# Antibody changes at the surface of a DUF2591 domain-containing protein

The binder, an antibody Fv, covers a surface of a DUF2591 domain-containing protein made of helices, a short stretch of strand and adjoining loops. The patch mixes aromatic and aliphatic side chains with lysines and glutamate. All structures and binding outcomes here come from computational prediction, and none has been measured experimentally.

Target sequence: MDYSKLSDGEISVRLAYFLKPKYSATIHPHESTGANLSWNWFNTVQNTGYFPLRRAEELFPAMKKHRIGLTPSGKTVWQASHESGISSTHRNPLRAVAIVYLLLKESANVQDNPA

Starting design: VH: QVQLTESGPGLVAPSQSLSITCTVSGFSLTRNSVHWVRQPPGKGLEWLVVIWLNGKAKYNSALKSRLSISKDNSKSQVFLKMNSLQTDDTAMYYCARNILMDYWGQGTTLTVSS VL: DIELTQSPATLSVTPGDSVSLSCRASQSVDHDLHWYQQKSHESPRLLIKYASTLMSGIPSRFSGSGSGTDFTLSINSVETEDFGMYFCQQDDDYPYTFGGGTKLEIK

This is the structural model for those sequences.
């Protein structure tokens, strides 16, 4: 999987699979940079927004658990990295962290790393 | 096609060292991790170590003082060494690809006996 | 270390029966729980990743459920080729650990 080609909404949906396992996730209908989480409660579908690439509190527990580091790279870019050598760069530091997390959960495949 | 093949000495005396090799094909060690897992006869599975893309390793803490792992990316080989062997190290030793361990070798038997 | 406790240790069933195998973790492993099948004299085979996602080529009679500490592998209408050992495994935290296994055997 080449996560660098996915939209923020698509990344958010994939993050939800691991970080919000009690929910079904789809691209948010009004905020395409995030996901809509849905679940059944007494035969009624419930919904809420999920914005892990804009809300650091959604990613920080995973970042801490997996010891994903974050460092500046150049003027406007951030590098997220893991001890395995998996890394990613992006202008949005939360997206860089998210991609490293997804690489750790899916496979040790090397992406747009290392410079 | 993905393939992993373990090779080792078969029979070793107590207190000696084990050296076993995992030879891989169909994937690159610069883009994939490799684990070692052992299984004593008639028993369950014990995870030993992973070697990451960058050559760094994470060892099972119970065995860390006796284990070392390395690799040669160009030869597609991963090397496991275990020191101070005892009879309870007798097991089938497997290498497996990636975090999910989705492909396994057929294993190599180590017997530690005097 | 995260201990995985599988129960029962042995299940004796007739082909056609439906069964459930339990795996309980000593602490939450979220969804990071995987199931393996091992037949006699063979290497383990990954059946289910992340508690519930069936690997390609695995028959649909296999399914998995659970999150956190309690996980179940279900086999709907056991077939003769399904007999063997089943292990759960977690990769939530180091060291990675396996359960002690459940032997599925013919009655």
């Amino acid at each position: 999987m080449d996560y660098s080609k996915l939209s923020d909404g698509e990344i958010s949906v994939r993050l939800a699979y691991f970080l919000k396992p009690k929910y079904s996730a789809t691209i948010h209908p009004h905020e395409s940079t995030g996901a809509n989480l849905s679940w059944n409660w007494f035969n009624t579908v419930q919904n809420t927004g999920y914005f892990p690439l804009r809300r650091a509190e959604e990613l920080f527990p995973a970042m801490k658990k997996h010891r994903i580091g974050l460092t500046p790279s150049g003027k406007t870019v951030w590098q997220a990295s893991h001890e395995s050598g998996i890394s990613s760069t992006h202008r949005n530091p939360l997206r860089a962290v998210a991609i490293v997390y997804l690489l750790l959960k899916e496979s040790a495949n090397v992406q747009d790393n290392p410079a | 096609q993905v393939q992993l093949t373990e090779s080792g000495p078969g029979l070793v005396a107590p207190s000696q060292s084990l050296s076993i090799t995992c030879t891989v094909s169909g994937f690159s060690l610069t883009r994939n991790s490799v684990h070692w897992v052992r299984q004593p006869p008639g028993k369950g599975l014990e995870w030993l170590v992973v070697i990451w893309l960058n050559g760094k390793a994470k060892y099972n803490s119970a065995l860390k003082s006796r284990l070392s792992i390395s690799k040669d990316n160009s030869k597609s080989q991963v090397f496991l060494k275990m020191n101070s062997l005892q009879t309870d190290d007798t097991a089938m030793y497997y290498c497996a690809r990636n975090i999910l361990m989705d492909y396994w070798g057929q294993g190599t038997t180590l017997t530690v006996s005097s | 270390d995260i201990e995985l406790t599988q129960s029962p240790a042995t299940l004796s069933v007739t082909p056609g029966d439906s069964v459930s195998l339990s795996c309980r973790a000593s602490q939450s492993v979220d969804h990071d729980l995987h199931w393996y099948q091992q037949k006699s004299h063979e290497s383990p085979r990954l059946l289910i990743k992340y508690a519930s996602t069936l690997m390609s080529g695995i028959p649909s009679r296999f399914s998995g459920s659970g999150s956190g500490t309690d996980f179940t592998l279900s086999i709907n209408s056991v077939e003769t080729e399904d007999f063997g050992m089943y292990f759960c495994q977690q990769d939530d935290d180091y060291p990675y650990t396996f359960g002690g296994g459940t032997k599925l055997e013919i009655k």

Numbering runs sequentially along each chain. Antibody residues are labelled heavy or light, and all others belong to the target.

Initially, heavy CDR-H2 lies along target Glu83 to Ile86, and heavy Ile99 rests on Leu104. Light Tyr50 sits against Tyr17, Phe18 and Lys105, while three light-chain aspartates pair with Lys65 and Lys105. Each trial is compared with the working design, the best so far.

## Trial 1: heavy K56V and I99V

Valines at heavy 56 (CDR-H2) and 99 (CDR-H3) leave predicted binding essentially unchanged. Heavy 56 only grazes target Glu83 either way, and the shortened heavy 99 nearly loses Leu104. New contacts may compensate: heavy Lys58 pairs with Glu83, and heavy Leu100 meets Ser107. Neither change is kept.

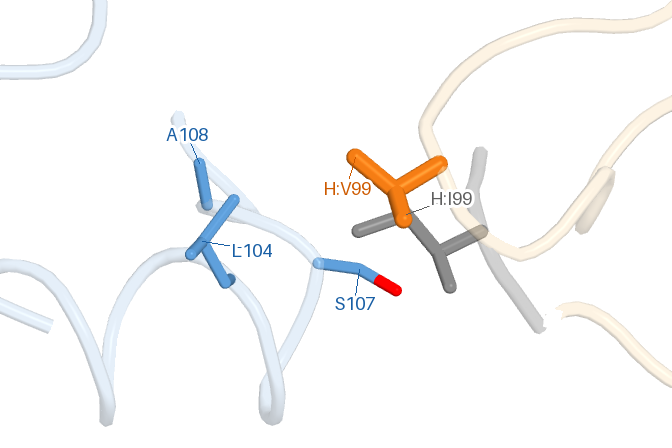
Heavy I99V near target Leu104 and Ser107, with the old side chain gray, the new one orange and target residues blue. Dashes in these pictures mark polar contacts in a single prediction; the text goes by what most predictions agree on, which may be fewer bonds.

## Trial 2: heavy S33A and light D32S

With heavy S33A (CDR-H1) and light D32S (CDR-L1), predicted binding is far weaker, and both are discarded. The complex cannot be placed reliably. Heavy Ser33 has no stable target contact, whereas light Asp32 forms a salt bridge with Lys105, making the lost charge the likelier cause.

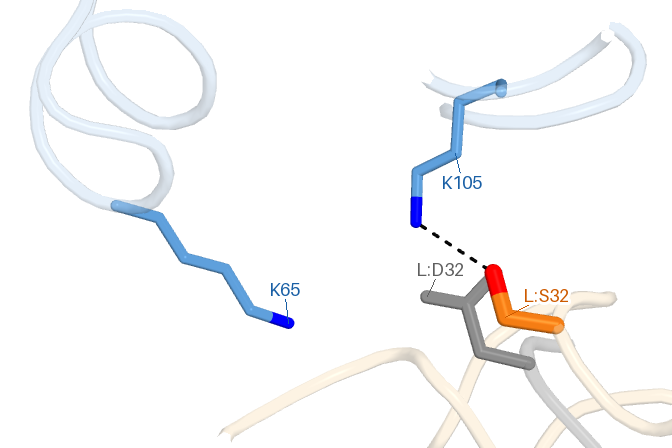
Light D32S beside target Lys65 and Lys105.

## Trial 3: heavy T30Y and K58Y, light D92K and Y94R

Combining heavy T30Y and K58Y with light D92K and Y94R brings a large predicted loss, so the working design stands. No dependable binding arrangement emerges. Light Asp92 in CDR-L3 pairs with target Lys65, and a lysine there could turn attraction into repulsion. The other three original residues make little or no contact, though their replacements may also matter.

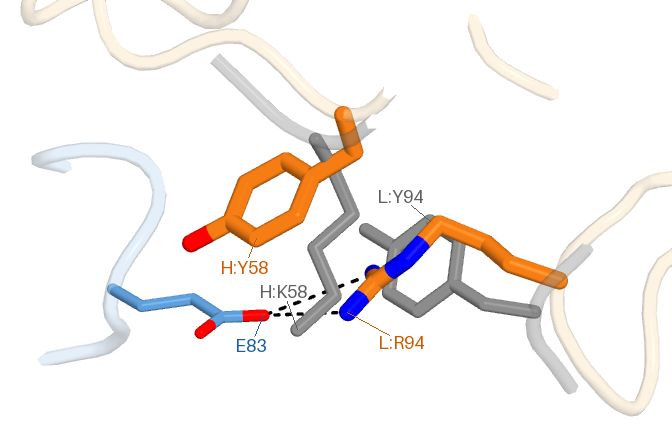
Heavy K58Y and light Y94R near target Glu83.

## Trial 4: heavy K56N and light H31Y

Heavy K56N with light H31Y (CDR-L1) ranks about level and is not adopted. Heavy Asn56 adds a hydrogen bond to the target backbone at Glu83, and light Tyr31 lies against Pro21 as histidine does. The extra bond brings no evident net benefit.

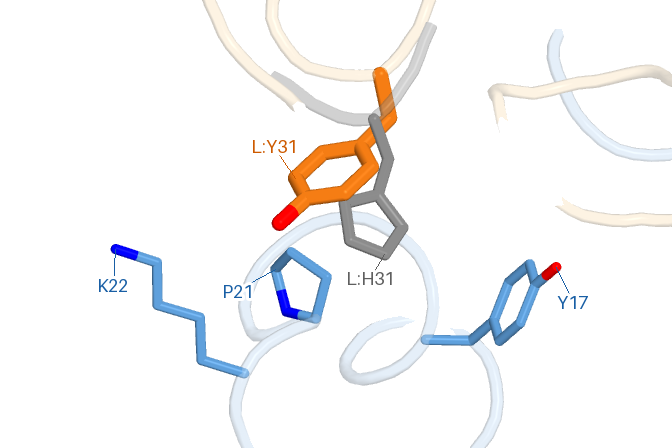
Light H31Y with target Tyr17, Pro21 and Lys22.

## Trial 5: heavy W52Y and I99R

Predicted binding improves with heavy W52Y (CDR-H2) and I99R, and this becomes the working design. Heavy Tyr52 contacts both Glu83 and Ser84 of the target, where tryptophan meets only Ser84. Heavy Lys58 gains a salt bridge to Glu83, and heavy Asn98 reaches Ser107. Heavy Arg99, however, gives up the Leu104 contact and approaches the similarly charged Lys105, so its own contacts suggest no benefit.

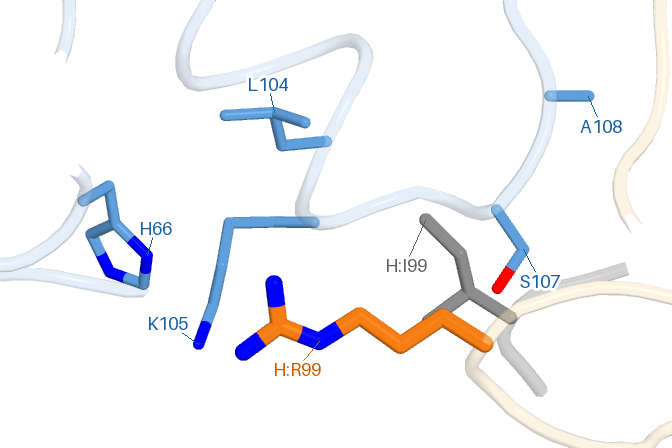
Heavy I99R among target His66, Leu104, Lys105 and Ser107.

## Trial 6: heavy L53F, light H31N, L54S and Y96W

Heavy L53F together with light H31N, L54S and Y96W gives stronger predicted binding, and all four are carried forward. In CDR-H2, the larger heavy Phe53 keeps leucine's contacts with target Ser84, Gly85 and Ile86 and extends to Gln111. Light Asn31 retains Pro21 while its amide hydrogen-bonds to the Tyr17 backbone, and light Tyr50 gains contact with Tyr17.

These additions plausibly outweigh two losses: a backbone-to-backbone bond from heavy Asn54 to Ser84, and a salt bridge from light Asp32 to Lys65. Light 54 and 96 make no consistent target contact before or after.

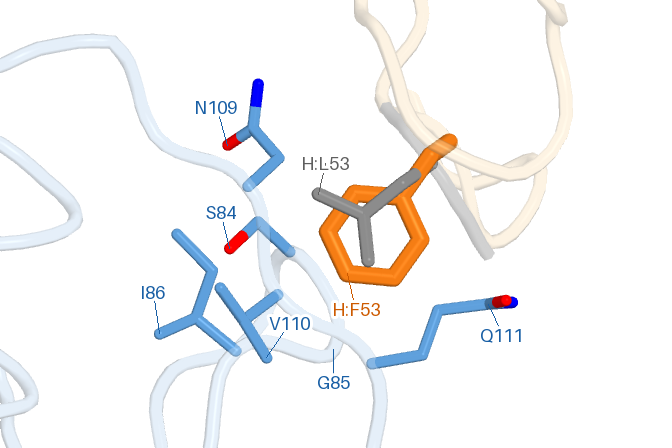
Heavy L53F beside target Ser84, Gly85, Ile86 and Gln111.

## Trial 7: heavy Y52W and R99I

Restoring the starting residues through heavy Y52W and R99I ranks far lower and is rejected. Heavy Ile99 regains target Leu104 and light Asp32 regains Lys65, but Glu83 loses both the heavy 52 contact and the heavy Lys58 salt bridge. This suggests that engaging Glu83 matters, although the two reversions are not separated.

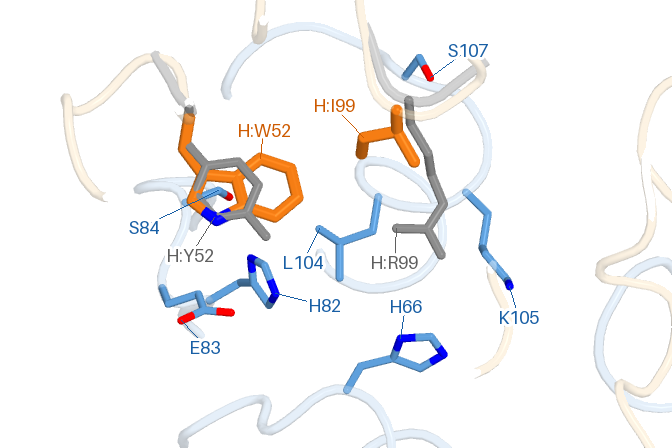
Heavy Y52W and R99I with target Glu83, Ser84, Leu104 and Lys105.

## Trial 8: heavy T30N, Y52F and N54G, light Y50F

Heavy T30N, Y52F and N54G plus light Y50F (CDR-L2) reduce predicted binding, and none is retained. Both phenylalanines lack tyrosine's hydroxyl: heavy Phe52 loses target Glu83, and light Phe50 keeps its ring contacts but loses the hydrogen bond to the Lys105 backbone. Heavy Gly54 trades asparagine's packing and bonds to the Glu83 and Ser84 backbone for a main-chain bond to Ser84. Heavy 30 stays out of contact. Any of the lost interactions could contribute.

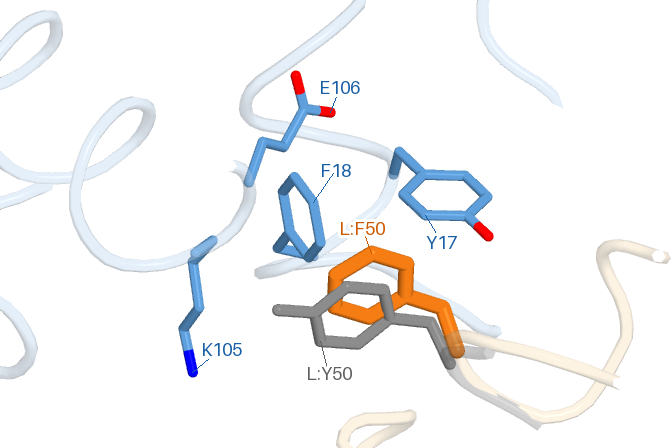
Light Y50F against target Tyr17, Phe18 and Lys105.

## Trial 9: heavy R31F, S33A and R99F, light N31R

A large predicted loss follows heavy R31F, S33A and R99F with light N31R, leaving the working design in place. Heavy Phe99 nestles among target Ser84, Ile86, Leu104 and Ser107, and light Arg31 bonds to the backbone of Tyr17 and Pro21. Heavy 31 and 33 make little or no contact.

Around Tyr17, light Tyr50 swaps packing for a backbone hydrogen bond, and light Ser52 replaces light Thr53 as a bonding partner. The contacts do not explain so large a drop.

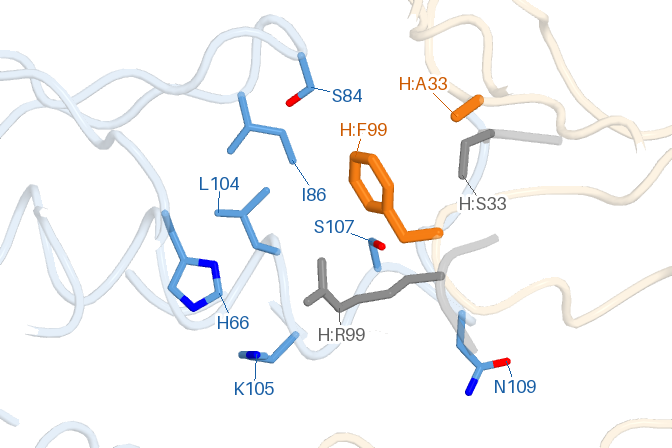
Heavy R99F and S33A with target Ser84, Ile86, Leu104 and Ser107.

## Trial 10: light N31Y and D92E

Predicted binding is weaker with light N31Y and D92E, which are set aside. The longer light Glu92 preserves the salt bridge to target Lys65, and light Asp32 joins it. Light Tyr31 keeps Pro21 but loses the bond to the Tyr17 backbone, the more apparent cost.

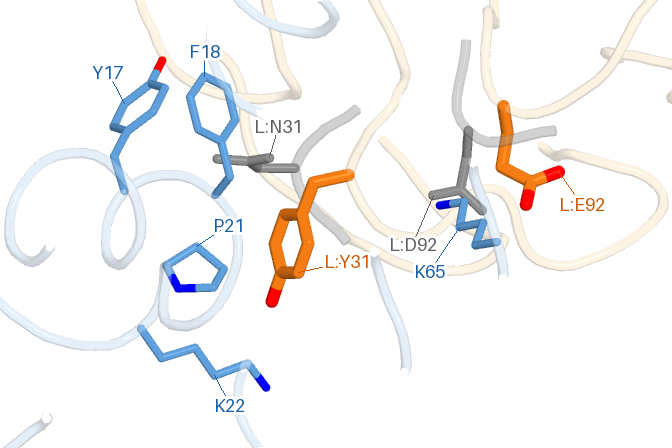
Light N31Y and D92E near target Tyr17, Pro21 and Lys65.

## Trial 11: light N31D and Y50F

Light N31D paired with Y50F ranks much lower, and both are dropped. Unlike asparagine, the aspartate side chain cannot donate a hydrogen bond, and light 31 loses both the target Tyr17 backbone and Pro21. Light Phe50 still meets Phe18 and Lys105 but loses Tyr17 and its bond to the Lys105 backbone. Weakening two neighboring anchors may explain the size of the fall.

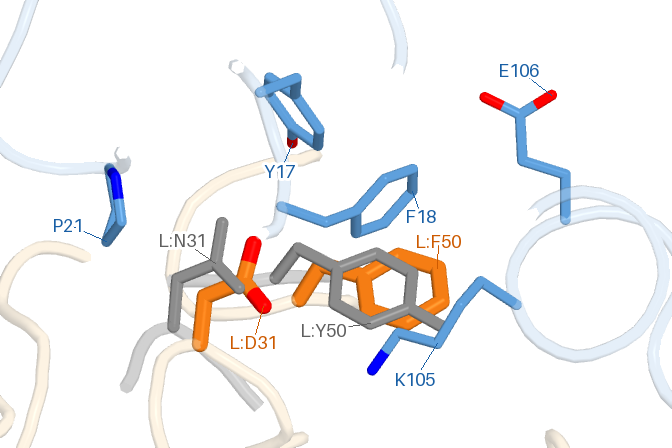
Light Y50F and N31D with target Tyr17, Phe18, Pro21 and Lys105.

## Trial 12: heavy F53A and R99S

Shrinking two side chains through heavy F53A and R99S reduces predicted binding, so neither stays. Alanine is too short to maintain the ring's contacts with target Ser84, Gly85, Ile86 and Gln111. Heavy Ser99 only brushes Leu104, and any relief from removing the charge near Lys105 appears insufficient.

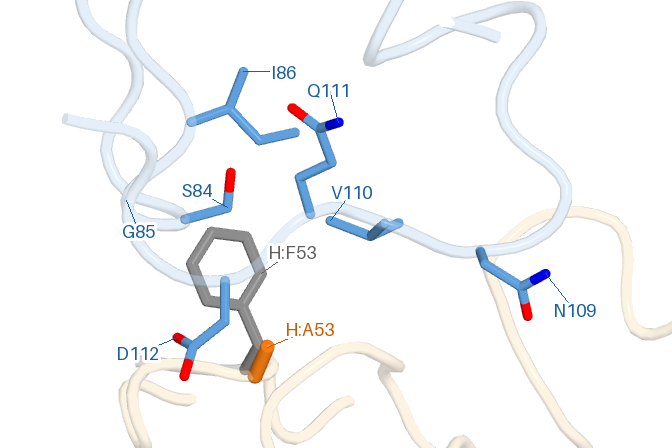
Heavy F53A opposite target Ser84, Gly85, Ile86 and Gln111.

## Trial 13: heavy R31S, F53Y and K58S, light D92T

Heavy R31S, F53Y and K58S with light D92T give far weaker predicted binding and are not kept. The antibody has no well-defined position on the target. The changes remove the charges behind two salt bridges, heavy Lys58 to Glu83 and light Asp92 to Lys65, a plausible but unisolated cause.

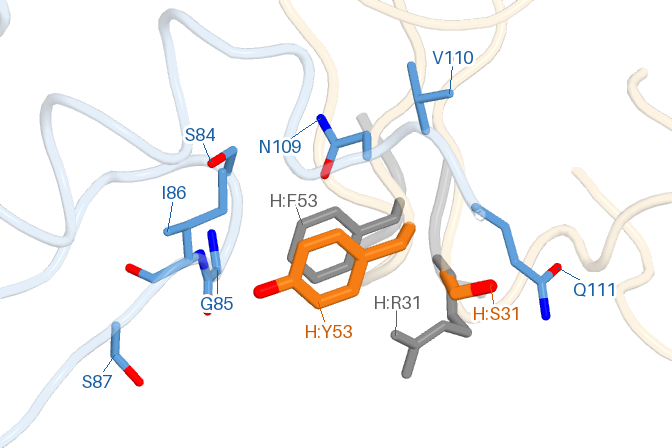
Heavy F53Y and R31S near target Gly85, Ile86, Asn109 and Gln111.

## Trial 14: heavy R31L and F53Y

Heavy R31L with F53Y yields a predicted loss, and the working design is retained. Heavy Tyr53 adds hydrogen bonds to the target backbone at Gly85 and Ile86 and contacts Val110 instead of Gln111. Heavy 31 stays marginal, near Asn109. The contacts offer no clear reason for the decline.

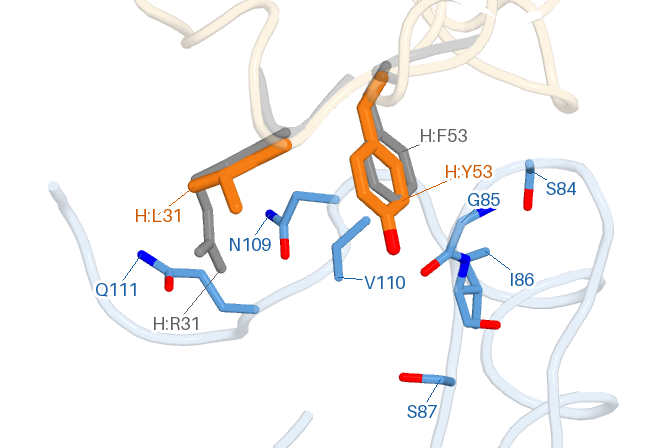
Heavy F53Y and R31L with target Gly85, Ile86, Asn109 and Val110.

## Trial 15: heavy R99K and light N31T

With heavy R99K and light N31T, the design ranks lower and is not adopted. Heavy Lys99 stays positive and leans on target Leu104, while heavy Tyr52 loses Glu83. Light Thr31 keeps Pro21 but forfeits the Tyr17 backbone bond. Either lost contact may be responsible.

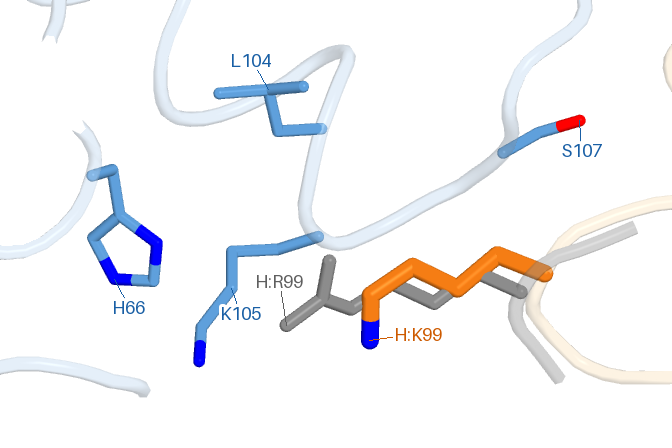
Heavy R99K near target His66, Leu104, Lys105 and Ser107.

## The final design

The best design comes from trial 6 and carries heavy W52Y, L53F and I99R with light H31N, L54S and Y96W. Its predicted binding is far stronger than that of the starting design, and the modelled interface has moderate confidence.

Final design: VH: QVQLTESGPGLVAPSQSLSITCTVSGFSLTRNSVHWVRQPPGKGLEWLVVIYFNGKAKYNSALKSRLSISKDNSKSQVFLKMNSLQTDDTAMYYCARNRLMDYWGQGTTLTVSS VL: DIELTQSPATLSVTPGDSVSLSCRASQSVDNDLHWYQQKSHESPRLLIKYASTSMSGIPSRFSGSGSGTDFTLSINSVETEDFGMYFCQQDDDYPWTFGGGTKLEIK

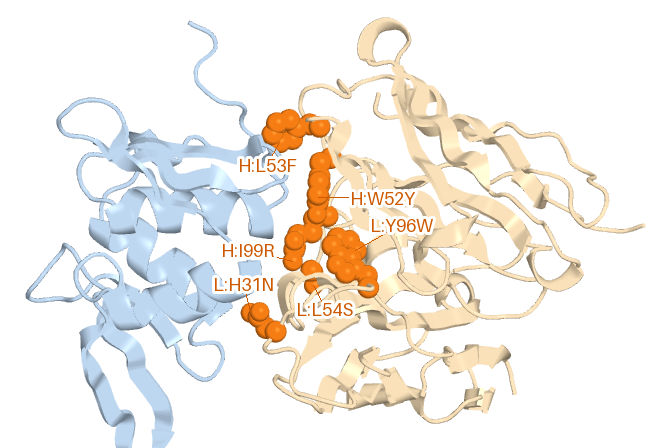
The whole final complex, with the target pale blue, the binder pale orange and side chains that differ from the start as orange spheres.

## What the target wants

Every trial combines changes, so preferences at single positions are inferences. Along target Glu83 to Ile86, the predictions favor tyrosine at heavy 52, phenylalanine at heavy 53, a backbone-bonding asparagine at heavy 54 and a lysine at heavy 58 to pair with Glu83. In CDR-H3, heavy Leu100 holds Ser107, and the best design has arginine at heavy 99 despite nearby Lys105.

On the light chain, the predictions favor Asn31 and Tyr50, which combine packing with hydrogen bonds to the target backbone at Tyr17 and Lys105, respectively. Light Thr53 also bonds to Tyr17. Acidic side chains at light 30 and 92 suit Lys65, and one at light 32 suits Lys105.

The predictions argue against removing the charges at light 32 and 92, stripping the hydroxyl from light Tyr50, replacing light Asn31 or truncating heavy Phe53. Extra hydrophobic contact at heavy 99 or extra hydrogen bonds at heavy 53 and 56 do not ensure stronger predicted binding.